Q: What are the target and the starting binder?
The target, a DUF1090 domain-containing protein from Stutzerimonas kirkiae: MISLPRSLLLSPILLLCTAIQAAPQSCADKERAILGQLEEARAHGNEGRTHGLEKALRAVREHCTEEGLRQERQADYEAAQAEVQERQADLREAQQGGDPGKIEKRTRKLEEAVRELEALERQ
The starting design, a 66-residue minibinder: PDALKDEINAIIDILDRKGNEILDRLQSSGMDDGIVLFLRITFKFSIAKMRRATSDFFDDLDDALN

Co-folded model of the target and the binder:
Amino acid sequence: MISLPRSLLLSPILLLCTAIQAAPQSCADKERAILGQLEEARAHGNEGRTHGLEKALRAVREHCTEEGLRQERQADYEAAQAEVQERQADLREAQQGGDPGKIEKRTRKLEEAVRELEALERQ
Amino acid sequence: PDALKDEINAIIDILDRKGNEILDRLQSSGMDDGIVLFLRITFKFSIAKMRRATSDFFDDLDDALN
Repeated sequence: MISLPRSLLLSPILLLCTAIQAAPQSCADKERAILGQLEEARAHGNEGRTHGLEKALRAVREHCTEEGLRQERQADYEAAQAEVQERQADLREAQQGGDPGKIEKRTRKLEEAVRELEALERQ
Repeated sequence: PDALKDEINAIIDILDRKGNEILDRLQSSGMDDGIVLFLRITFKFSIAKMRRATSDFFDDLDDALN
């Protein structure tokens, strides 16, 4: 038991936790998410949402591709990069103005944008 | 002020979800997959802009009040 490194035993568990919390979207994962939303809509008697989700389910089954999902993830990554660049420019402007309160607010917004970019990199 | 910001962000979250549902329905109705992908990317960008504008508006308001 101890002869196996703890990191090897923890890796399958970490993968499961990642898949449960914020798994990368595959076409199968997208279908599962829609099926879960459909079950919820049916349980609440929401006929309009049920109908829309049934159409969405057909669209995923017929049209979802791994290439399309990669393009969407790339767009998310590029948008997060642009947000960091915009927050960097905002911070530079606040620094030129010299107001400590504005500098602090722009620093926090930059830190948030960087954390969001890092989260997308880990997916 | 914080409560209003949170409510606006909740509305943006609803718009995000509903917009993606509409795009999924457009795809199932036979709209070209390339056009739908372009619309999804454009919609994501629009949502990101709304979140940024909301944050910036409330920071500017706080600056004006203090």
Where do they meet?

A: Along a mostly helical, highly charged surface. The binder's first helix lies near target A56, A59 and H63, while its second runs from target Q71 and E72, past A75 and R87, to K105 and K109. All structures and binding effects here are computed, not measured.

Q: Would S28A strengthen the binder's grip?

A: No, predicted binding stays roughly where it was. In the first helix, serine rests against target A59. Alanine keeps that contact and also touches target K55, so the hydroxyl seems to matter little in this pose. The edit is not kept.

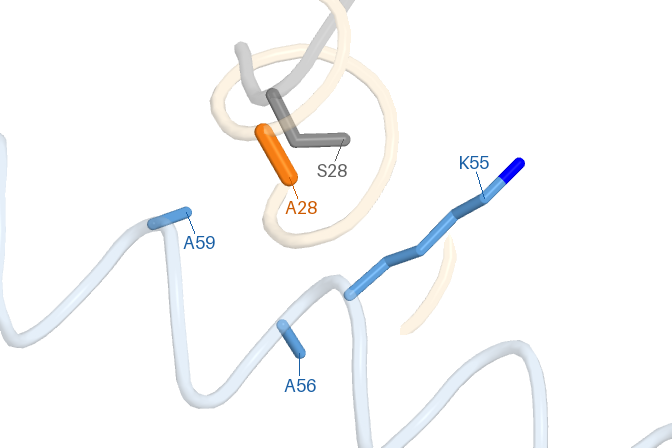
S28A near target K55, A56 and A59, with the old side chain gray, the new one orange and target residues blue. Only one of the repeated predictions is pictured each time, with dashes for its possible hydrogen bonds; a bond that most other predictions lack is treated as absent in the text.

Q: If we make R40F+F45L, do we lose affinity?

A: No, we gain predicted affinity, and both second-helix edits are kept. Binder R40 forms a salt bridge with target E72 but sits near the like-charged K30. Phenylalanine instead packs against target Q71 and E72. Binder L45 reaches target A79, whereas F45 has no steady partner. Nonpolar packing may suit this stretch, but the pose also shifts, and neither edit can be credited alone.

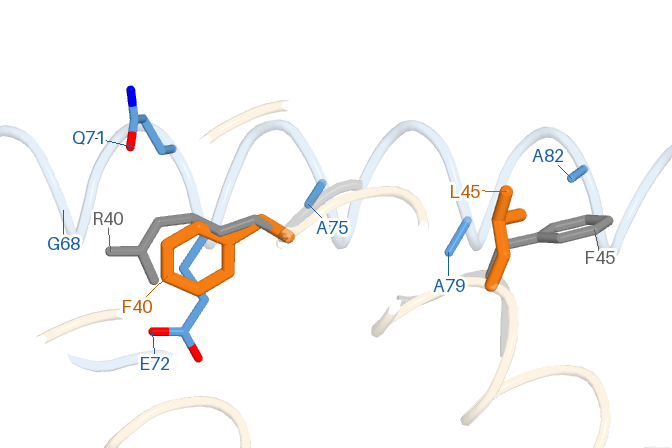
R40F+F45L near target Q71, E72 and A79, with the old binder laid onto the new pose.

Q: True or false: R25H+L37Q binds less tightly than the best design so far.

A: True, it is predicted to bind far less tightly, with no reliable pose. Before the edits, binder R25 leans on target H63, and L37 on target Q71 and Q74. A shorter side chain at 25 or a polar one at 37 may spoil that packing.

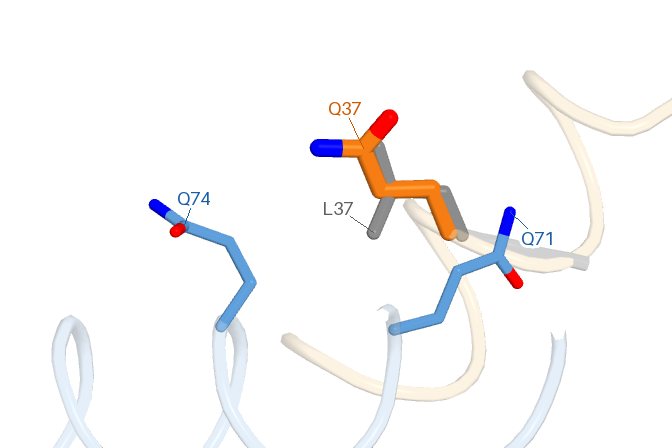
L37Q near target Q71 and Q74.

Q: Would S55K strengthen the grip?

A: No, the predicted grip is much weaker and the placement uncertain. Binder S55 hydrogen-bonds to target K109, and a lysine there probably sets positive charge against positive charge.

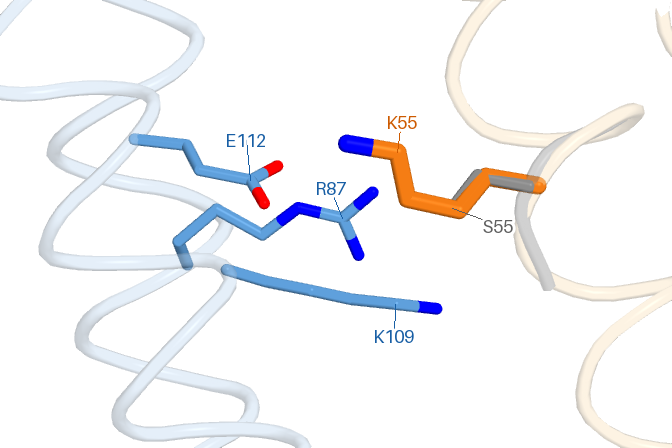
S55K laid onto the earlier pose, near target R87, K109 and E112.

Q: If we make N20T, does affinity fall?

A: No, predicted affinity rises, and the edit is carried forward. In the first helix, N20 hydrogen-bonds to target E72, while threonine only grazes target K30 and E72. Binder K44 now packs against E72, but the contacts do not clearly explain the gain.

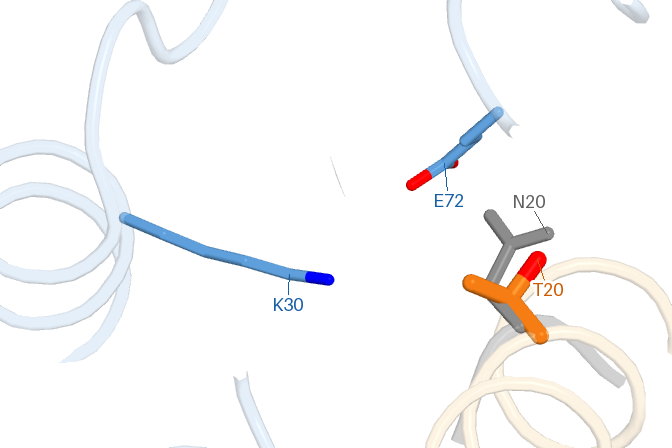
N20T near target K30 and E72.

Q: True or false: D24N+V36T binds less tightly than the best design so far.

A: False; it is predicted to bind more tightly, and both edits stay. Binder D24 pairs with target K30 but lies near the negative E72. Neutral asparagine gives up both the attraction and the repulsion, making only faint contact. Binder T36, similar in shape to valine, turns packing against target Q71 into a hydrogen bond. Binder Q27 also trades its bond to Q71 for bonds to target T65 and the G68 backbone. Either edit could be responsible.

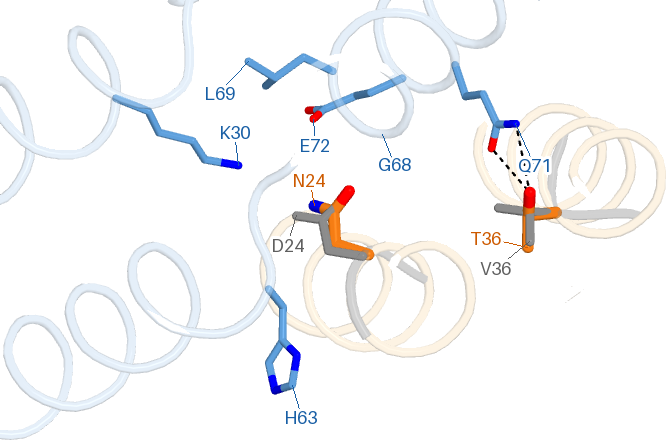
D24N+V36T near target K30, Q71 and E72.

Q: Would R25K+R52Q tighten the hold?

A: No, the modelled hold weakens sharply, with no dependable pose. Binder R52 lies along target E83, E86 and R87, forming a salt bridge with E83 that glutamine cannot make. Lysine at 25 keeps the charge but lacks arginine's flat tip, which may matter against target H63.

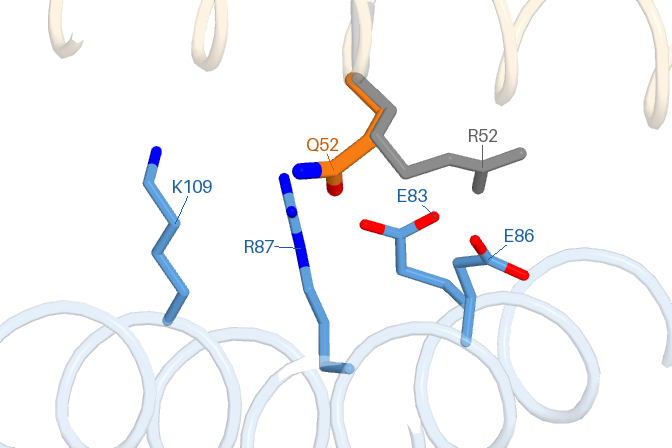
R52Q laid onto the earlier pose, near target E83, E86 and R87.

Q: If we make T36Y, do we lose affinity?

A: Yes, predicted affinity falls steeply, and no clear pose emerges. Binder T36 hydrogen-bonds to target Q71. Since the compact valine also fits there, tyrosine is probably too bulky.

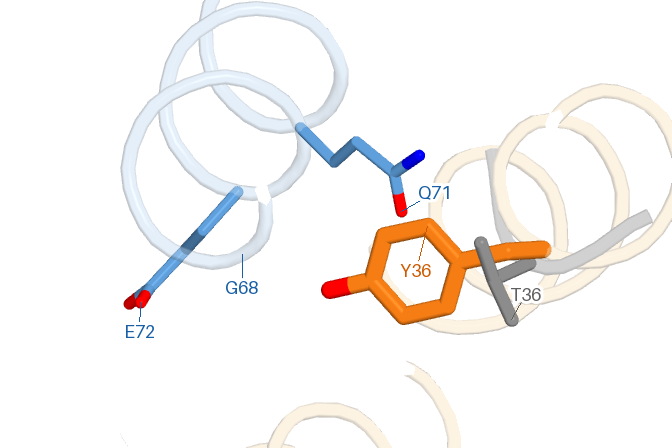
T36Y laid onto the earlier pose, near target G68, Q71 and E72.

Q: True or false: S28T+D56Q binds less tightly than the best design so far.

A: True, predicted binding is far weaker, without a trustworthy pose. In the best design so far, binder S28 hydrogen-bonds to target H63, and D56 pairs with target R87 despite the nearby D90. Threonine's extra methyl might crowd H63, or losing the salt bridge might be the cost.

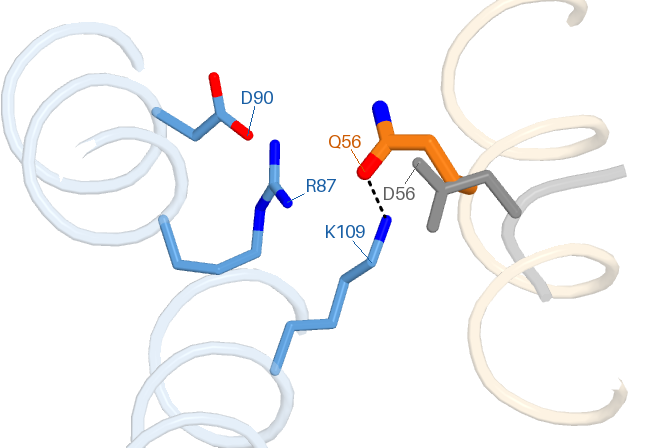
D56Q near target R87, D90 and K109.

Q: Would K44N+R52K strengthen the grip?

A: No, it greatly weakens the predicted grip and leaves the pose unresolved. Binder K44 forms salt bridges with target E72 and D76, which short, neutral asparagine cannot replace. Lysine at 52 stays positive, though it may not reproduce arginine's packing.

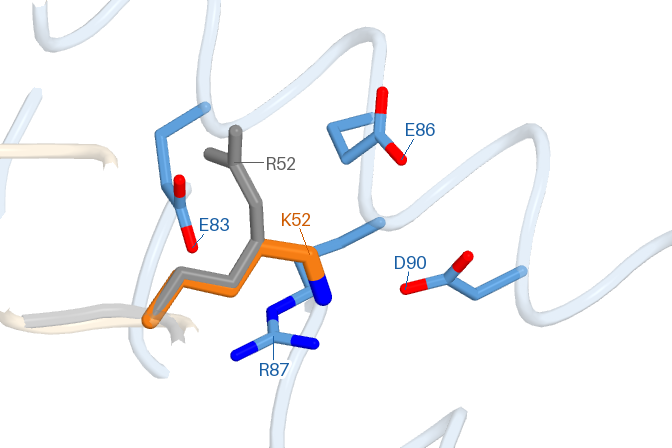
R52K laid onto the earlier pose, near target E83, E86 and R87.

Q: If we make R52G+D63S, does affinity drop?

A: Yes, computed affinity drops a long way, with no convincing pose. Glycine removes the side chain that pairs with target E83 and may loosen the helix. Serine removes the charge that binder D63 offers target K105.

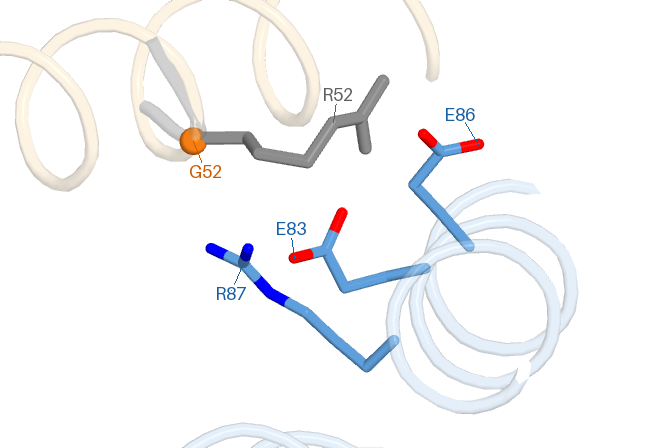
R52G laid onto the earlier pose, near target E83, E86 and R87.

Q: True or false: N24D+R25N binds less tightly than the best design so far.

A: True, it is expected to bind much less tightly. Binder D24 regains its salt bridge with target K30, along with the unfavorable closeness to E72. Binder N25 still touches target H63, but binder Q27 loses its bond to the G68 backbone, and binder K18 sits near the like-charged target K55. The result fits acid being unwelcome at 24, though losing R25 could matter as much.

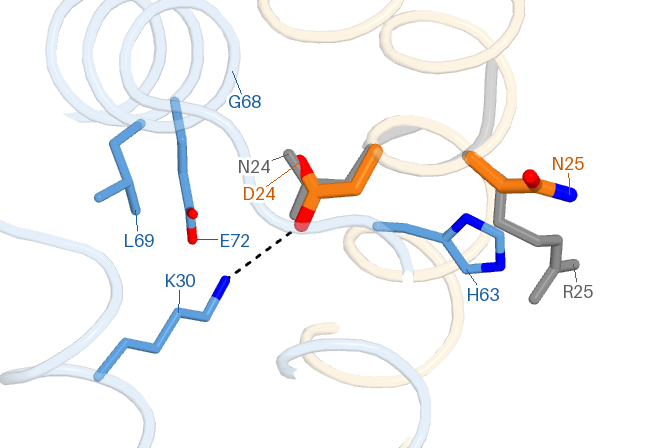
N24D+R25N near target K30, H63 and E72.

Q: Would D6N+R52P improve the grip?

A: No, the predicted grip is far weaker, and the binder has no assured position. Binder D6 has no lasting target contact, so proline is the likelier cause: it forfeits the salt bridge to target E83 and tends to break helices.

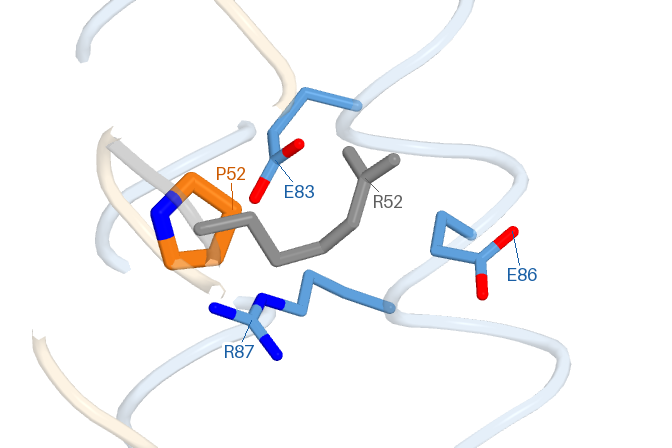
R52P laid onto the earlier pose, near target E83, E86 and R87.

Q: If we make D33S+D59N, do we lose affinity?

A: Yes, predicted affinity falls heavily, with no reliable pose. Binder D33 packs against target E67 despite their like charges, and has a backbone hydrogen bond with target Q71. Binder D59 pairs with target K109. Serine may offer too little packing, or the lost salt bridge may be to blame.

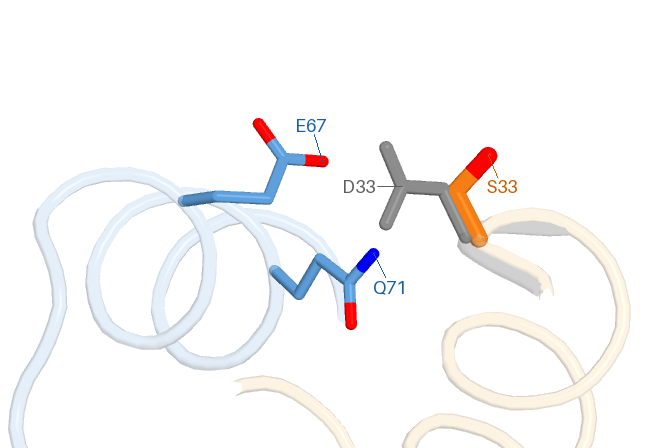
D33S laid onto the earlier pose, near target E67 and Q71.

Q: True or false: F40G+I41Q binds less tightly than the best design so far.

A: True, modelled binding is much weaker and the pose doubtful. Binder F40 covers target Q71 and E72, and I41 covers target A75 and E78. Deleting the ring and making its neighbor polar probably strips the interface of its nonpolar center.

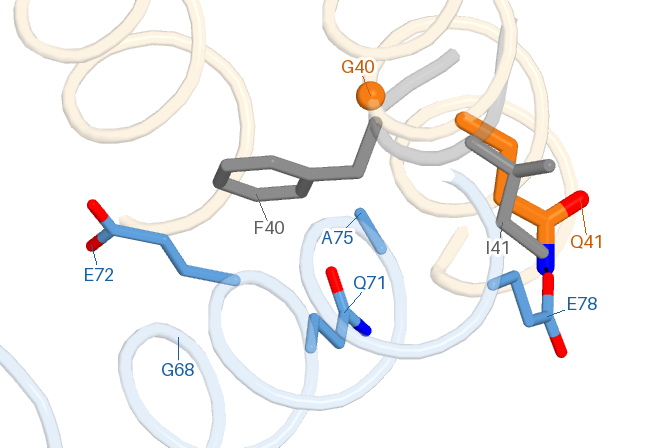
F40G+I41Q near target Q71, E72, A75 and E78.

Q: Would F40Y strengthen the grip?

A: No, the predicted grip weakens greatly, and no firm pose remains. Tyrosine adds only a hydroxyl to the ring lying against target Q71 and E72, which suggests there is no room or partner for it.

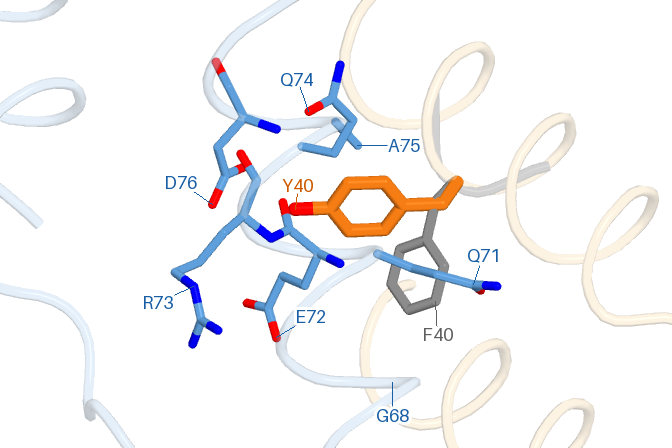
F40Y laid onto the earlier pose, near target G68, Q71 and E72.

Q: If we make N24F+D33N, do we lose affinity?

A: No, we gain predicted affinity, and both edits are kept. Where binder N24 hardly reaches the target, phenylalanine packs against target C64, G68, L69 and E72, apparently filling a partly nonpolar patch. Binder N33 keeps aspartate's contacts with target E67 and Q71 without the charge repulsion. Binder F40 also picks up target A75. Both edits make chemical sense, but their shares cannot be separated.

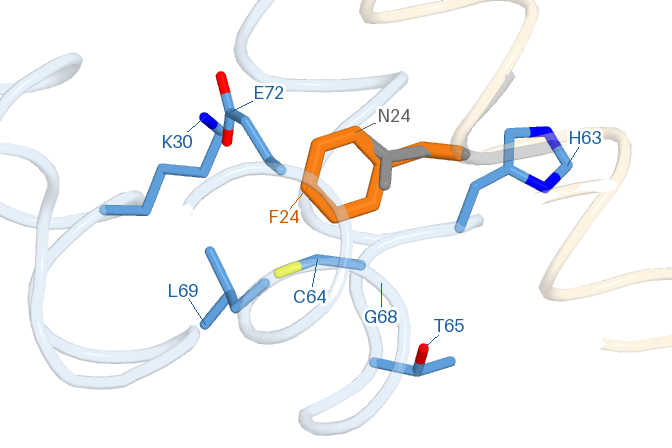
N24F near target C64, G68, L69 and E72.

Q: Which design is best overall?

A: That last variant, which carries N20T+D24F+D33N+V36T+R40F+F45L relative to the start. It is predicted to bind far better than the starting design, with a confidently modelled interface.
Its sequence: PDALKDEINAIIDILDRKGTEILFRLQSSGMDNGITLFLFITFKLSIAKMRRATSDFFDDLDDALN

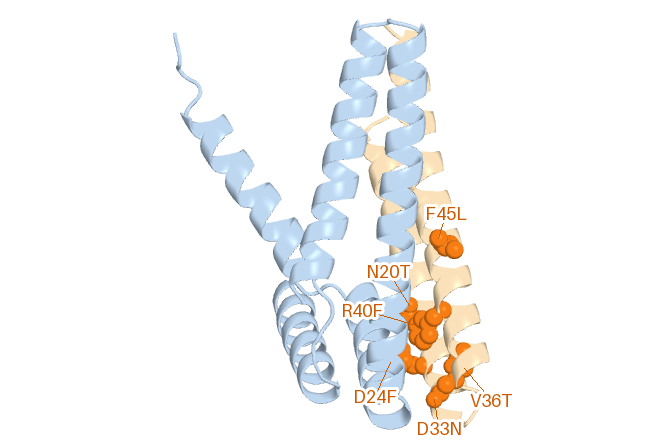
The final complex, with the target pale blue, the binder pale orange and side chains that differ from the start as orange spheres.

Q: What does this target want from a binder?

A: The predictions favor a nonpolar center, with binder F24, L37, F40, I41 and L45 covering the target from C64 to A79. Beside it they favor compact threonines at binder 20 and 36, neutral N33 next to target E67, and binder R25 and S28 against target H63.

Along the second helix they favor complementary charges: binder K44 for target E72 and D76, binder R52 for target E83, and binder D56, D59 and D63 for target R87, K109 and K105, with binder S55 also bonding to K109. Every variant replacing R25 or R52 fares much worse, though each includes another edit, and most of these preferences likewise rest on paired edits.

The clearest things to avoid, each predicted to be very costly alone, are tyrosine at binder 36 or 40 and lysine at 55. More tentatively, the predictions disfavor acids at binder 24 and 33, which face target glutamates, and glycine or proline within the second helix.